Target, a cyclophilin TM1367-like domain-containing protein from Archaea: MRALTSFSSIPIRFIVEGVGEAKGEFIRFLAPRTVNALVRILPFEGRAALLNGGVYFPVSINLGVEKAKRSVNSGLIAYWPMARSLCIFYKAAKTHTPVNPVGKVRDEDLNVFRQVKIGVKITVVKI

Starting binder, a 94-residue helical minibinder: NKMSKRALDFLEEVAEEFEKKLKKYPNDPEELTVIRYRTIPAVSSILQAIPKEEYKPIYKRLEKLDERLEKKEISDKKGLKKLKKILKELLDMQ

Modelled complex:
């Protein structure tokens, strides 16, 4: 049974400069093409900007919408096609343009993202 | 207080990337849209982190520009020209 979780989900860690670390996972079935592209570029990093209820930073992939939605829940990791960016939401929100859900942050680690200041480096690594 | 070193460095990086991309893709609608969505929220975030009265007018100009772009009252190309002026003014205040 455990082999299915390693195939369909990819454990990752966020290293947030000056704040700490947060654990999460990319979840392939949420948006397979987007998740595969993100996994392919691991590890990656960017400098954070703030959203209502979340943070985002640019990534080097360029993909369109995939099973996209505008209503997002706390803990969601999503790819934002219009900004070619990765978003992490720590609060429920409605996004301006659709985002591709790609994973989740562990609930107990969400506070790390509430502490992100503008311009802080976020690094994503495979566990 | 004045803009922190981290915020100023980030503003300079955002402005530099904005200028580079706008020069490279001046007439590509998809790229102009990406430039818009990457840049405006970043600058807005920077300005919200600085609780100073002197930045309020430029923040209101940015909010109005974003609203006009949202309502499609102005094209992305024209809106980014206005954003360029906002960024130059903001950097000159430093």
């Amino acid at each position: 049974m455990r082999a299915l979780t390693s195939f369909s989900s990819i454990p990752i860690r966020f290293i947030v400069e000056g704040v700490g670390e947060a654990k999460g996972e990319f979840i392939r079935f949420l948006a397979p093409r987007t998740v595969n592209a993100l996994v392919r570029i691991l590890p990656f990093e960017g400098r954070a900007a703030l959203l209502n209820g979340g943070v985002y930073f640019p990534v080097s992939i360029n993909l369109g919408v995939e099973k996209a939605k505008r209503s997002v829940n706390s803990g969601l990791i999503a790819y934002w096609p219009m900004a070619r960016s990765l978003c992490i939401f720590y609060k429920a929100a409605k996004t301006h343009t659709p985002v591709n859900p790609v994973g989740k942050v562990r609930d107990e680690d969400l506070n790390v993202f509430r502490q992100v200041k503008i311009g802080v480096k976020i690094t994503v690594v495979k566990i | 207080n004045k803009m922190s070193k981290r915020a100023l460095d980030f503003l300079e990086e955002v402005a530099e990337e904005f200028e580079k991309k706008l020069k490279k893709y001046p007439n590509d609608p998809e790229e102009l849209t990406v430039i818009r969505y990457r840049t405006i929220p970043a600058v807005s975030s920077i300005l919200q982190a600085i609780p100073k009265e002197e930045y309020k007018p430029i923040y209101k100009r940015l909010e109005k520009l974003d609203e006009r772009l949202e309502k499609k009252e102005i094209s992305d190309k024209k809106g980014l020209k206005k954003l360029k002026k906002i960024l130059k003014e903001l950097l000159d205040m430093q």

The site lies across the target's strands and loops, with a hydrophobic surface including Tyr56, Trp80, Met82 and Ile118, and polar side chains including Arg47, Arg84 and His96. The binder meets it mainly through helices 1 and 2. Nothing here was assayed: all structures and effects on binding are a model's predictions.

Each mutant is compared with the parent sequence, the best design up to that point. Residues belong to the binder unless marked as the target's.

Q: What does asparagine in place of Ala42, in helix 2, do?

A: The mutant is predicted to bind far worse, with no reliable placement on the target. Ala42's backbone hydrogen-bonds to target Tyr56, and a larger, polar side chain may fit poorly so close to that surface.

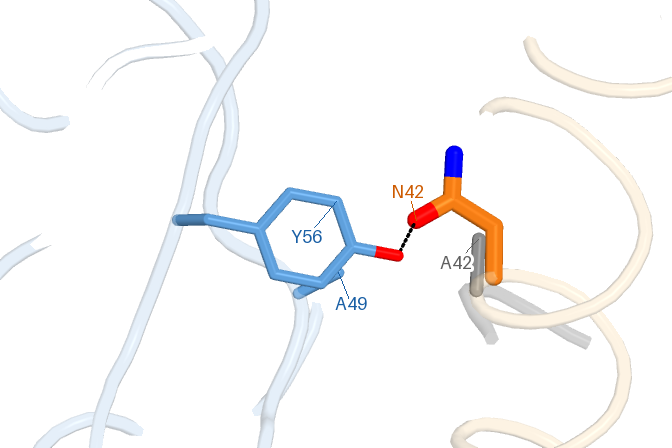
Asparagine in place of Ala42 near target Ala49 and Tyr56, with old side chains gray, new ones orange and target residues blue. The close-ups each come from a single predicted structure, whose polar contacts are dashed; the text follows the consensus of the predictions, so the two can differ.

Q: How about methionine in place of Ala7, phenylalanine for Glu31, glutamate for Tyr37 and glutamine for Arg38?

A: Binding is far less likely, by the model, which finds no convincing complex. In the parent, Glu31 forms a salt bridge with target Arg84, Tyr37 lies against target Trp80 and Met82, and Arg38 hydrogen-bonds to the target's backbone. Any of these replacements could be responsible.

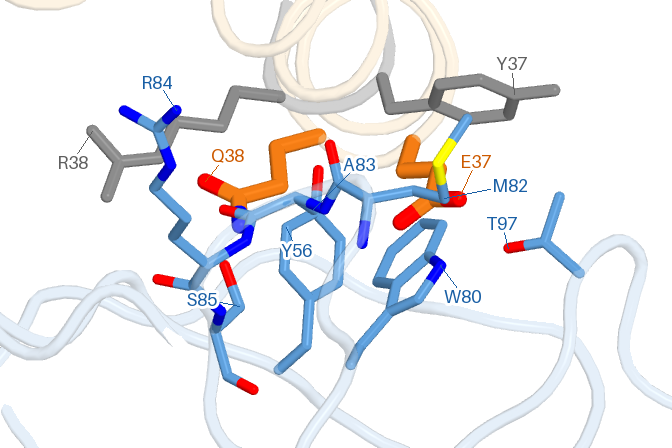
Glutamine at 38 and glutamate at 37, overlaid on the parent's pose, near target Trp80, Met82 and Arg84.

Q: And proline in place of Ala42?

A: Predicted binding is about the same, so the parent stays. Proline rests against target Ala49, while the backbone hydrogen bonds from positions 38 and 42 to target Tyr56 disappear. A compact, nonpolar side chain seems acceptable here.

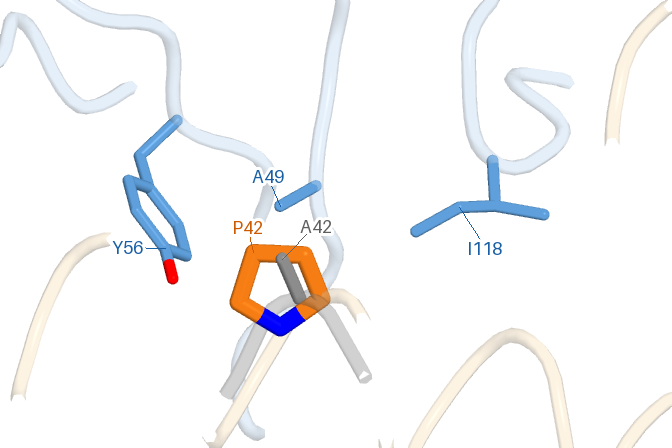
Proline in place of Ala42 near target Ala49 and Tyr56.

Q: What follows from glutamine in place of Glu31, leucine for Tyr37, methionine for Pro41 and aspartate for Ser45?

A: This mutant is predicted to bind much worse and cannot be placed with confidence. Glutamine lacks the charge for a salt bridge, and leucine lacks tyrosine's ring and hydroxyl. Aspartate puts a charge where serine hydrogen-bonded to target Leu50's backbone beside target Ile118. The effects cannot be separated.

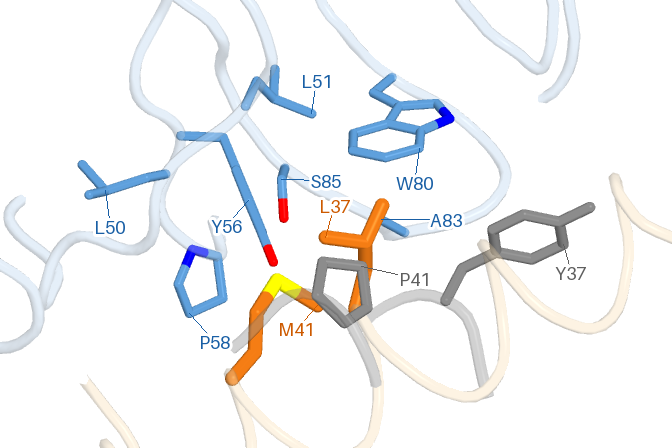
Leucine at 37 and methionine at 41 near target Leu51, Tyr56 and Trp80.

Q: Suppose we put leucine in place of both Val34 and Tyr37, phenylalanine for Ala42 and aspartate for Ser45?

A: By the model, it is far less likely to bind, and its pose is uncertain. Val34 sat against target Ala83 and Arg84. Extra bulk there or at 42 might crowd the interface, though the other two mutations are also suspects.

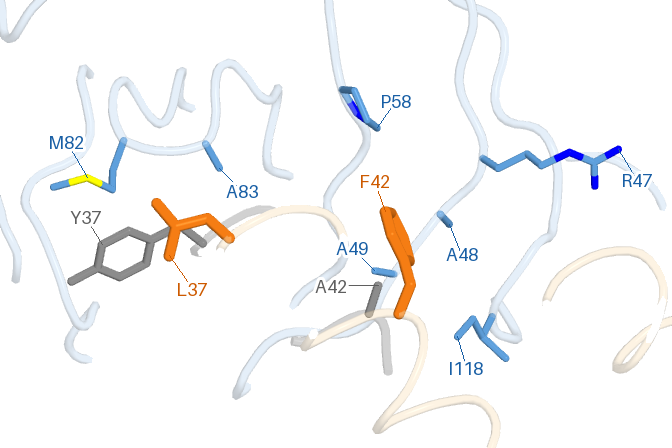
Leucine at 37 and phenylalanine at 42 near target Ala49, Met82 and Ala83.

Q: What of aspartate in place of Arg6, threonine for Arg36, glutamine for Tyr37 and tyrosine for Arg38?

A: Predicted binding is far worse, with no dependable pose. Arg6 leaned on target Gly119 and Val120, whereas Arg36 only grazed target His96. Every mutant that replaces Tyr37 has fared badly, but always with other mutations present.

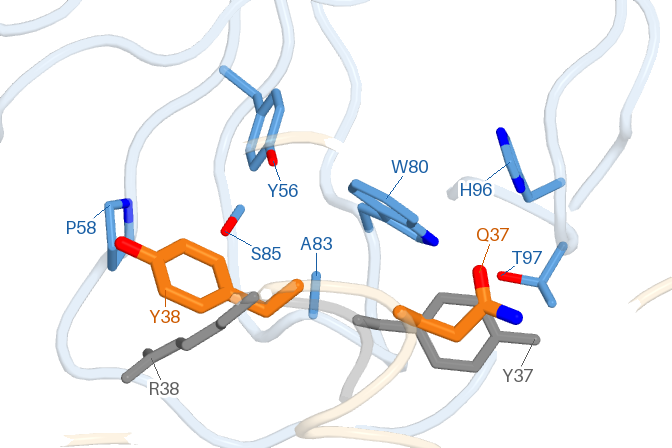
Tyrosine at 38 and glutamine at 37 near target Tyr56, Trp80 and His96.

Q: What happens with glutamate in place of both Asp9 and Arg38, valine for Ile46 and aspartate for Glu70?

A: The mutant is predicted to bind about as well as the parent, which is kept. Val46 still touches target Ile118, and Asp70 still hydrogen-bonds to target His96. Glu38 retains contact with target Tyr56 and Pro58 but loses arginine's hydrogen bonds to the target's backbone. In this combination, those bonds appear dispensable.

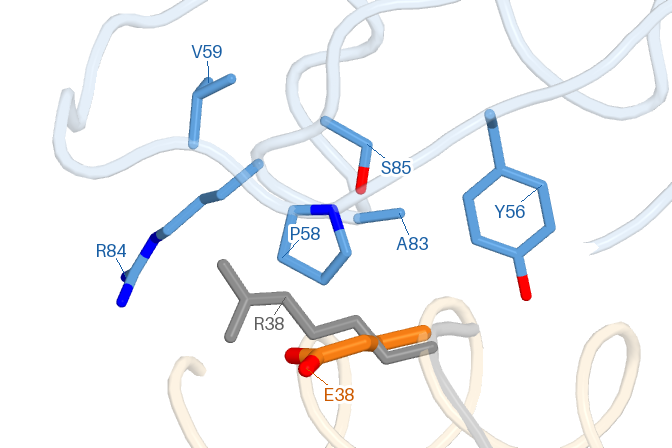
Glutamate in place of Arg38 near target Tyr56, Pro58 and Ala83.

Q: How does a mutant fare with leucine in place of Ile35, glutamine for both Arg38 and Lys88, and glycine for Pro41?

A: It is predicted to bind worse. Gln38 keeps only its contacts with target Ala83. Gly41 hydrogen-bonds to target Tyr56 through its backbone but has no side chain to pack there. Positions 35 and 88 make no lasting target contact, so thinner packing at 38 and 41 is a plausible cause.

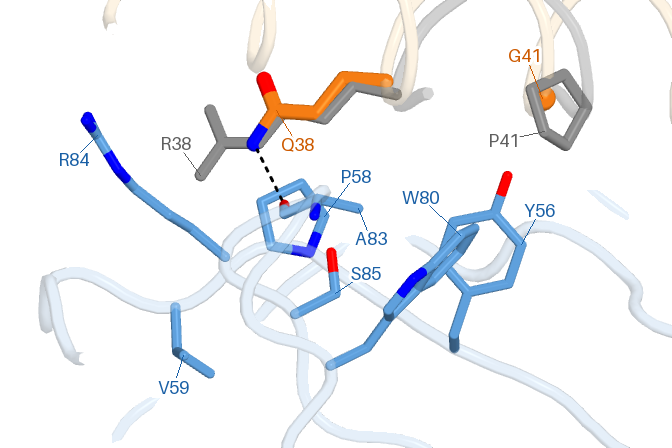
Glutamine at 38 and glycine at 41 near target Tyr56, Pro58 and Ala83.

Q: What about serine in place of Arg6, glutamine for both Glu12 and Leu32, and methionine for Pro41?

A: The model makes binding far less likely and settles on no clear pose. Of the original residues, only Arg6 and Pro41 held steady contacts, but losing Leu32 could also disturb the binder's own fold. The cause is unresolved.

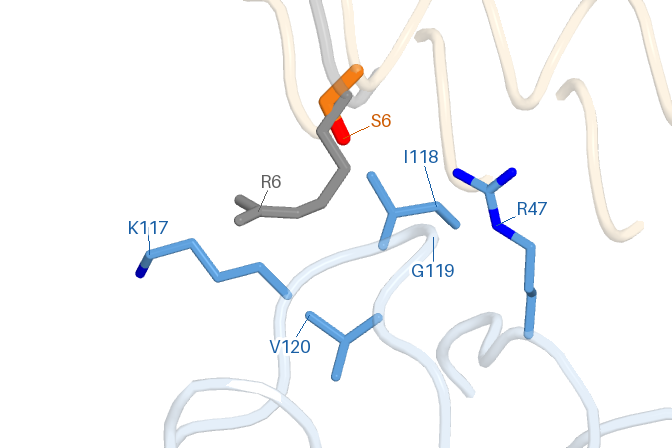
Serine in place of Arg6 near target Gly119 and Val120.

Q: What does alanine in place of Glu31 do on its own?

A: It is predicted to bind far worse, without a trustworthy pose. Alanine cannot form the salt bridge to target Arg84, which suggests that this charge pair helps anchor helix 2. The poor results with phenylalanine and glutamine here fit that reading.

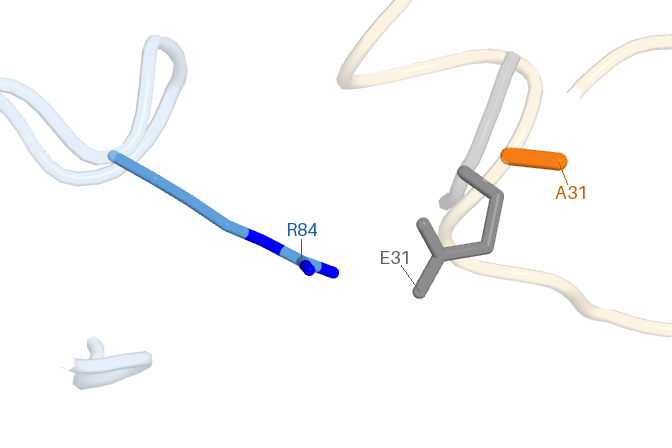
Alanine in place of Glu31 near target Arg84.

Q: And glutamate in place of Ala7, in helix 1?

A: This mutant is predicted to bind better and becomes the parent sequence. Alanine only brushed target Ile118, and glutamate holds no steady contact itself. Neighboring Arg6, however, leaves target Val120 to touch target Lys117 and hydrogen-bond to target Ile118's backbone. The benefit may therefore be indirect.

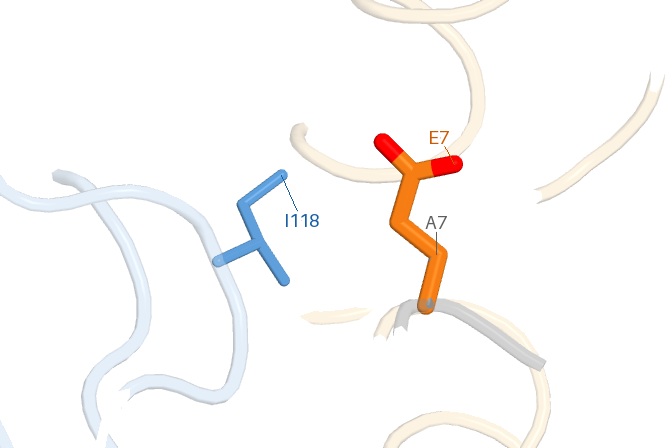
Glutamate in place of Ala7 near target Ile118.

Q: What comes of alanine in place of Pro26, methionine for Pro41, proline for Lys56 and asparagine for Gln94?

A: Binding is more likely, by the model, and all four are carried forward. Pro41 touched only target Tyr56. The longer, flexible methionine also reaches target Leu51 and Trp80, and its backbone hydrogen-bonds to target Tyr56. Glu7 now takes over Arg6's contacts with target Lys117 and Ile118. As the only mutation touching the target, Met41 is the likeliest contributor, though it is not isolated and also appeared in two poor mutants.

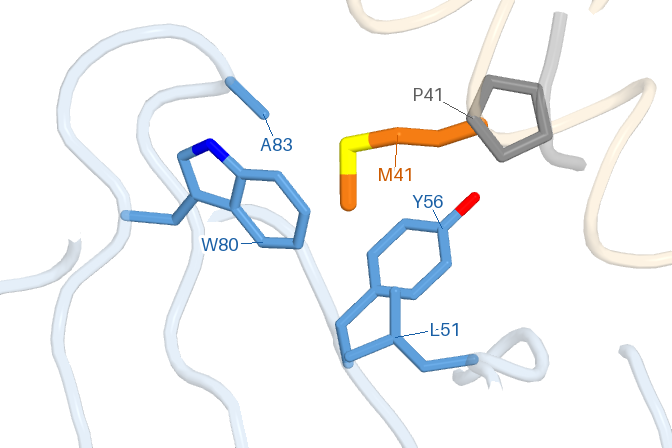
Methionine in place of Pro41 near target Leu51, Tyr56 and Trp80.

Q: What if we put alanine in place of Glu7, aspartate for Glu19, glutamine for Arg38 and glycine for Met41?

A: The prediction is much worse binding, with no credible complex. The side chains that met target Ile118, Pro58 and Trp80 all shrink at once, so no single loss can be blamed.

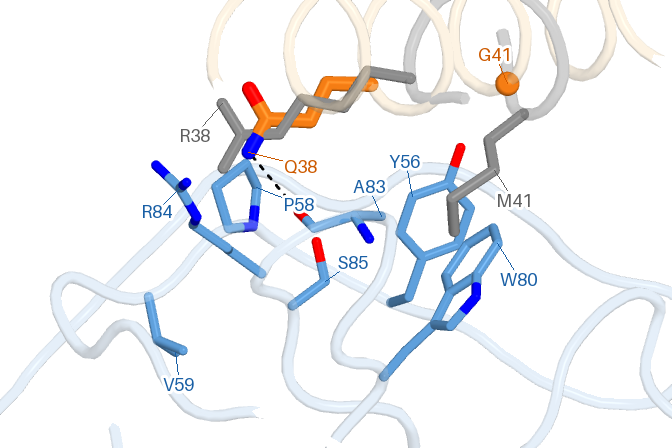
Glutamine at 38 and glycine at 41 near target Tyr56, Pro58 and Trp80.

Q: How about methionine in place of Arg38 alone?

A: It is far less likely to bind, by the model, and no firm pose emerges. Methionine cannot reproduce arginine's hydrogen bonds to the backbone of target Ala83 and Arg84. Yet glutamate was tolerated in an earlier combination, so the position may prefer a charged side chain without strictly needing those bonds.

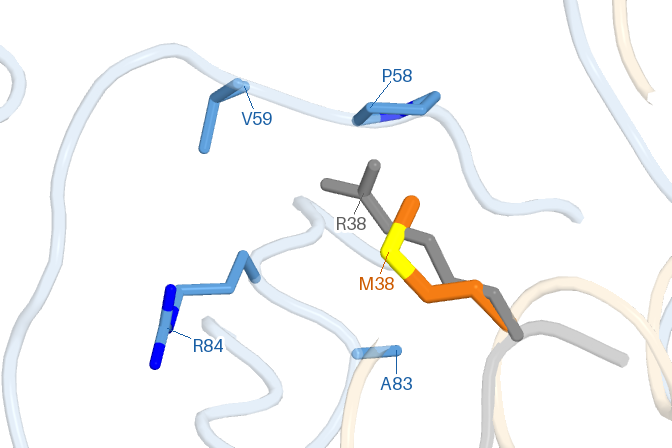
Methionine in place of Arg38 near target Pro58, Ala83 and Arg84.

Q: What results from leucine in place of Phe18, phenylalanine for Tyr25, aspartate for Ser44 and arginine for Leu91?

A: The mutant is predicted to bind better and is the new parent sequence. Ser44 scarcely reached target Leu50, while aspartate, a good acceptor, hydrogen-bonds to target His96. Tyr37 regains contact with target Trp80, and Ser45 with target Ile118. The new bond may explain the gain, but the other three mutations could act through the fold.

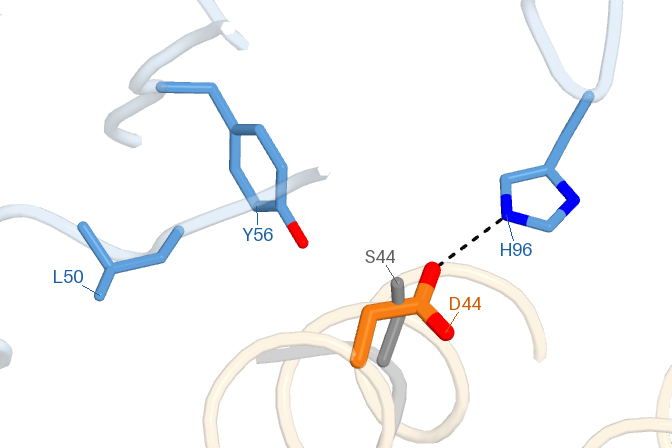
Aspartate in place of Ser44 near target Leu50 and His96.

Q: What does aspartate in place of Gln48, in helix 2, do?

A: Predicted binding is essentially unchanged, and the parent stays. Glutamine spanned target Leu50, Leu51 and Asn52, while the shorter aspartate reaches only the first. Asp44 picks up target Leu51, and Met41 loses target Tyr56. The contacts do not make clear why this costs so little.

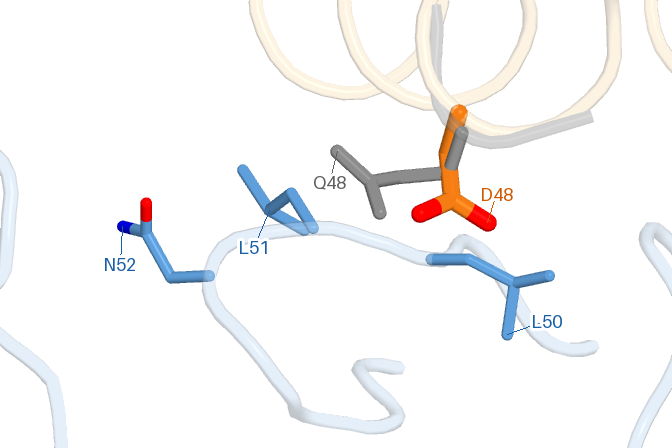
Aspartate in place of Gln48 near target Leu50, Leu51 and Asn52.

The best design is predicted to bind far better than the start, with a confidently modelled interface. It carries Glu7, Leu18, Phe25, Ala26, Met41, Asp44, Pro56, Arg91 and Asn94.

Its sequence: NKMSKRELDFLEEVAEELEKKLKKFANDPEELTVIRYRTIMAVDSILQAIPKEEYPPIYKRLEKLDERLEKKEISDKKGLKKLKKILKELRDMN

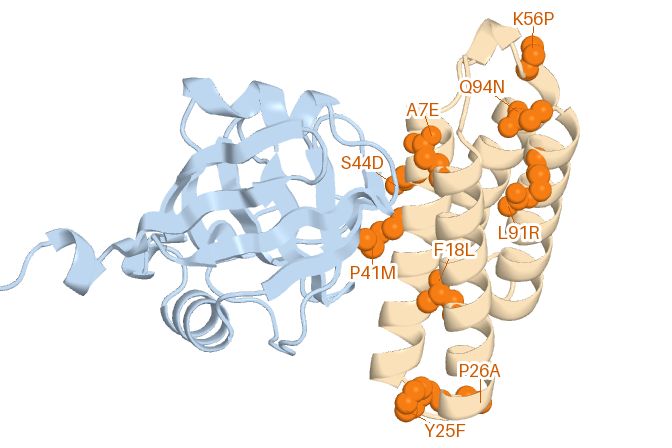
The final complex, with the target pale blue, the binder pale orange and side chains that differ from the start as orange spheres.

For this target, the predictions favor a helix with nonpolar packing and polar anchors. Tyr37 and Met41 cover target Trp80, Met82 and Tyr56, while Phe10 and Leu11 meet target Ile118. Glu31 pairs with target Arg84, Arg38 hydrogen-bonds to the nearby target backbone, and glutamate is preferred to alanine at 7. Glu13 pairs with target Arg47, and Asp44 and Glu70 engage target His96, though these three were never tested singly.

The single mutants argue against removing the acid at 31, methionine at 38 and asparagine at 42, where compact, nonpolar residues do better. More tentatively, the combined mutants discourage replacing Tyr37, glycine at 41 and aspartate at 45.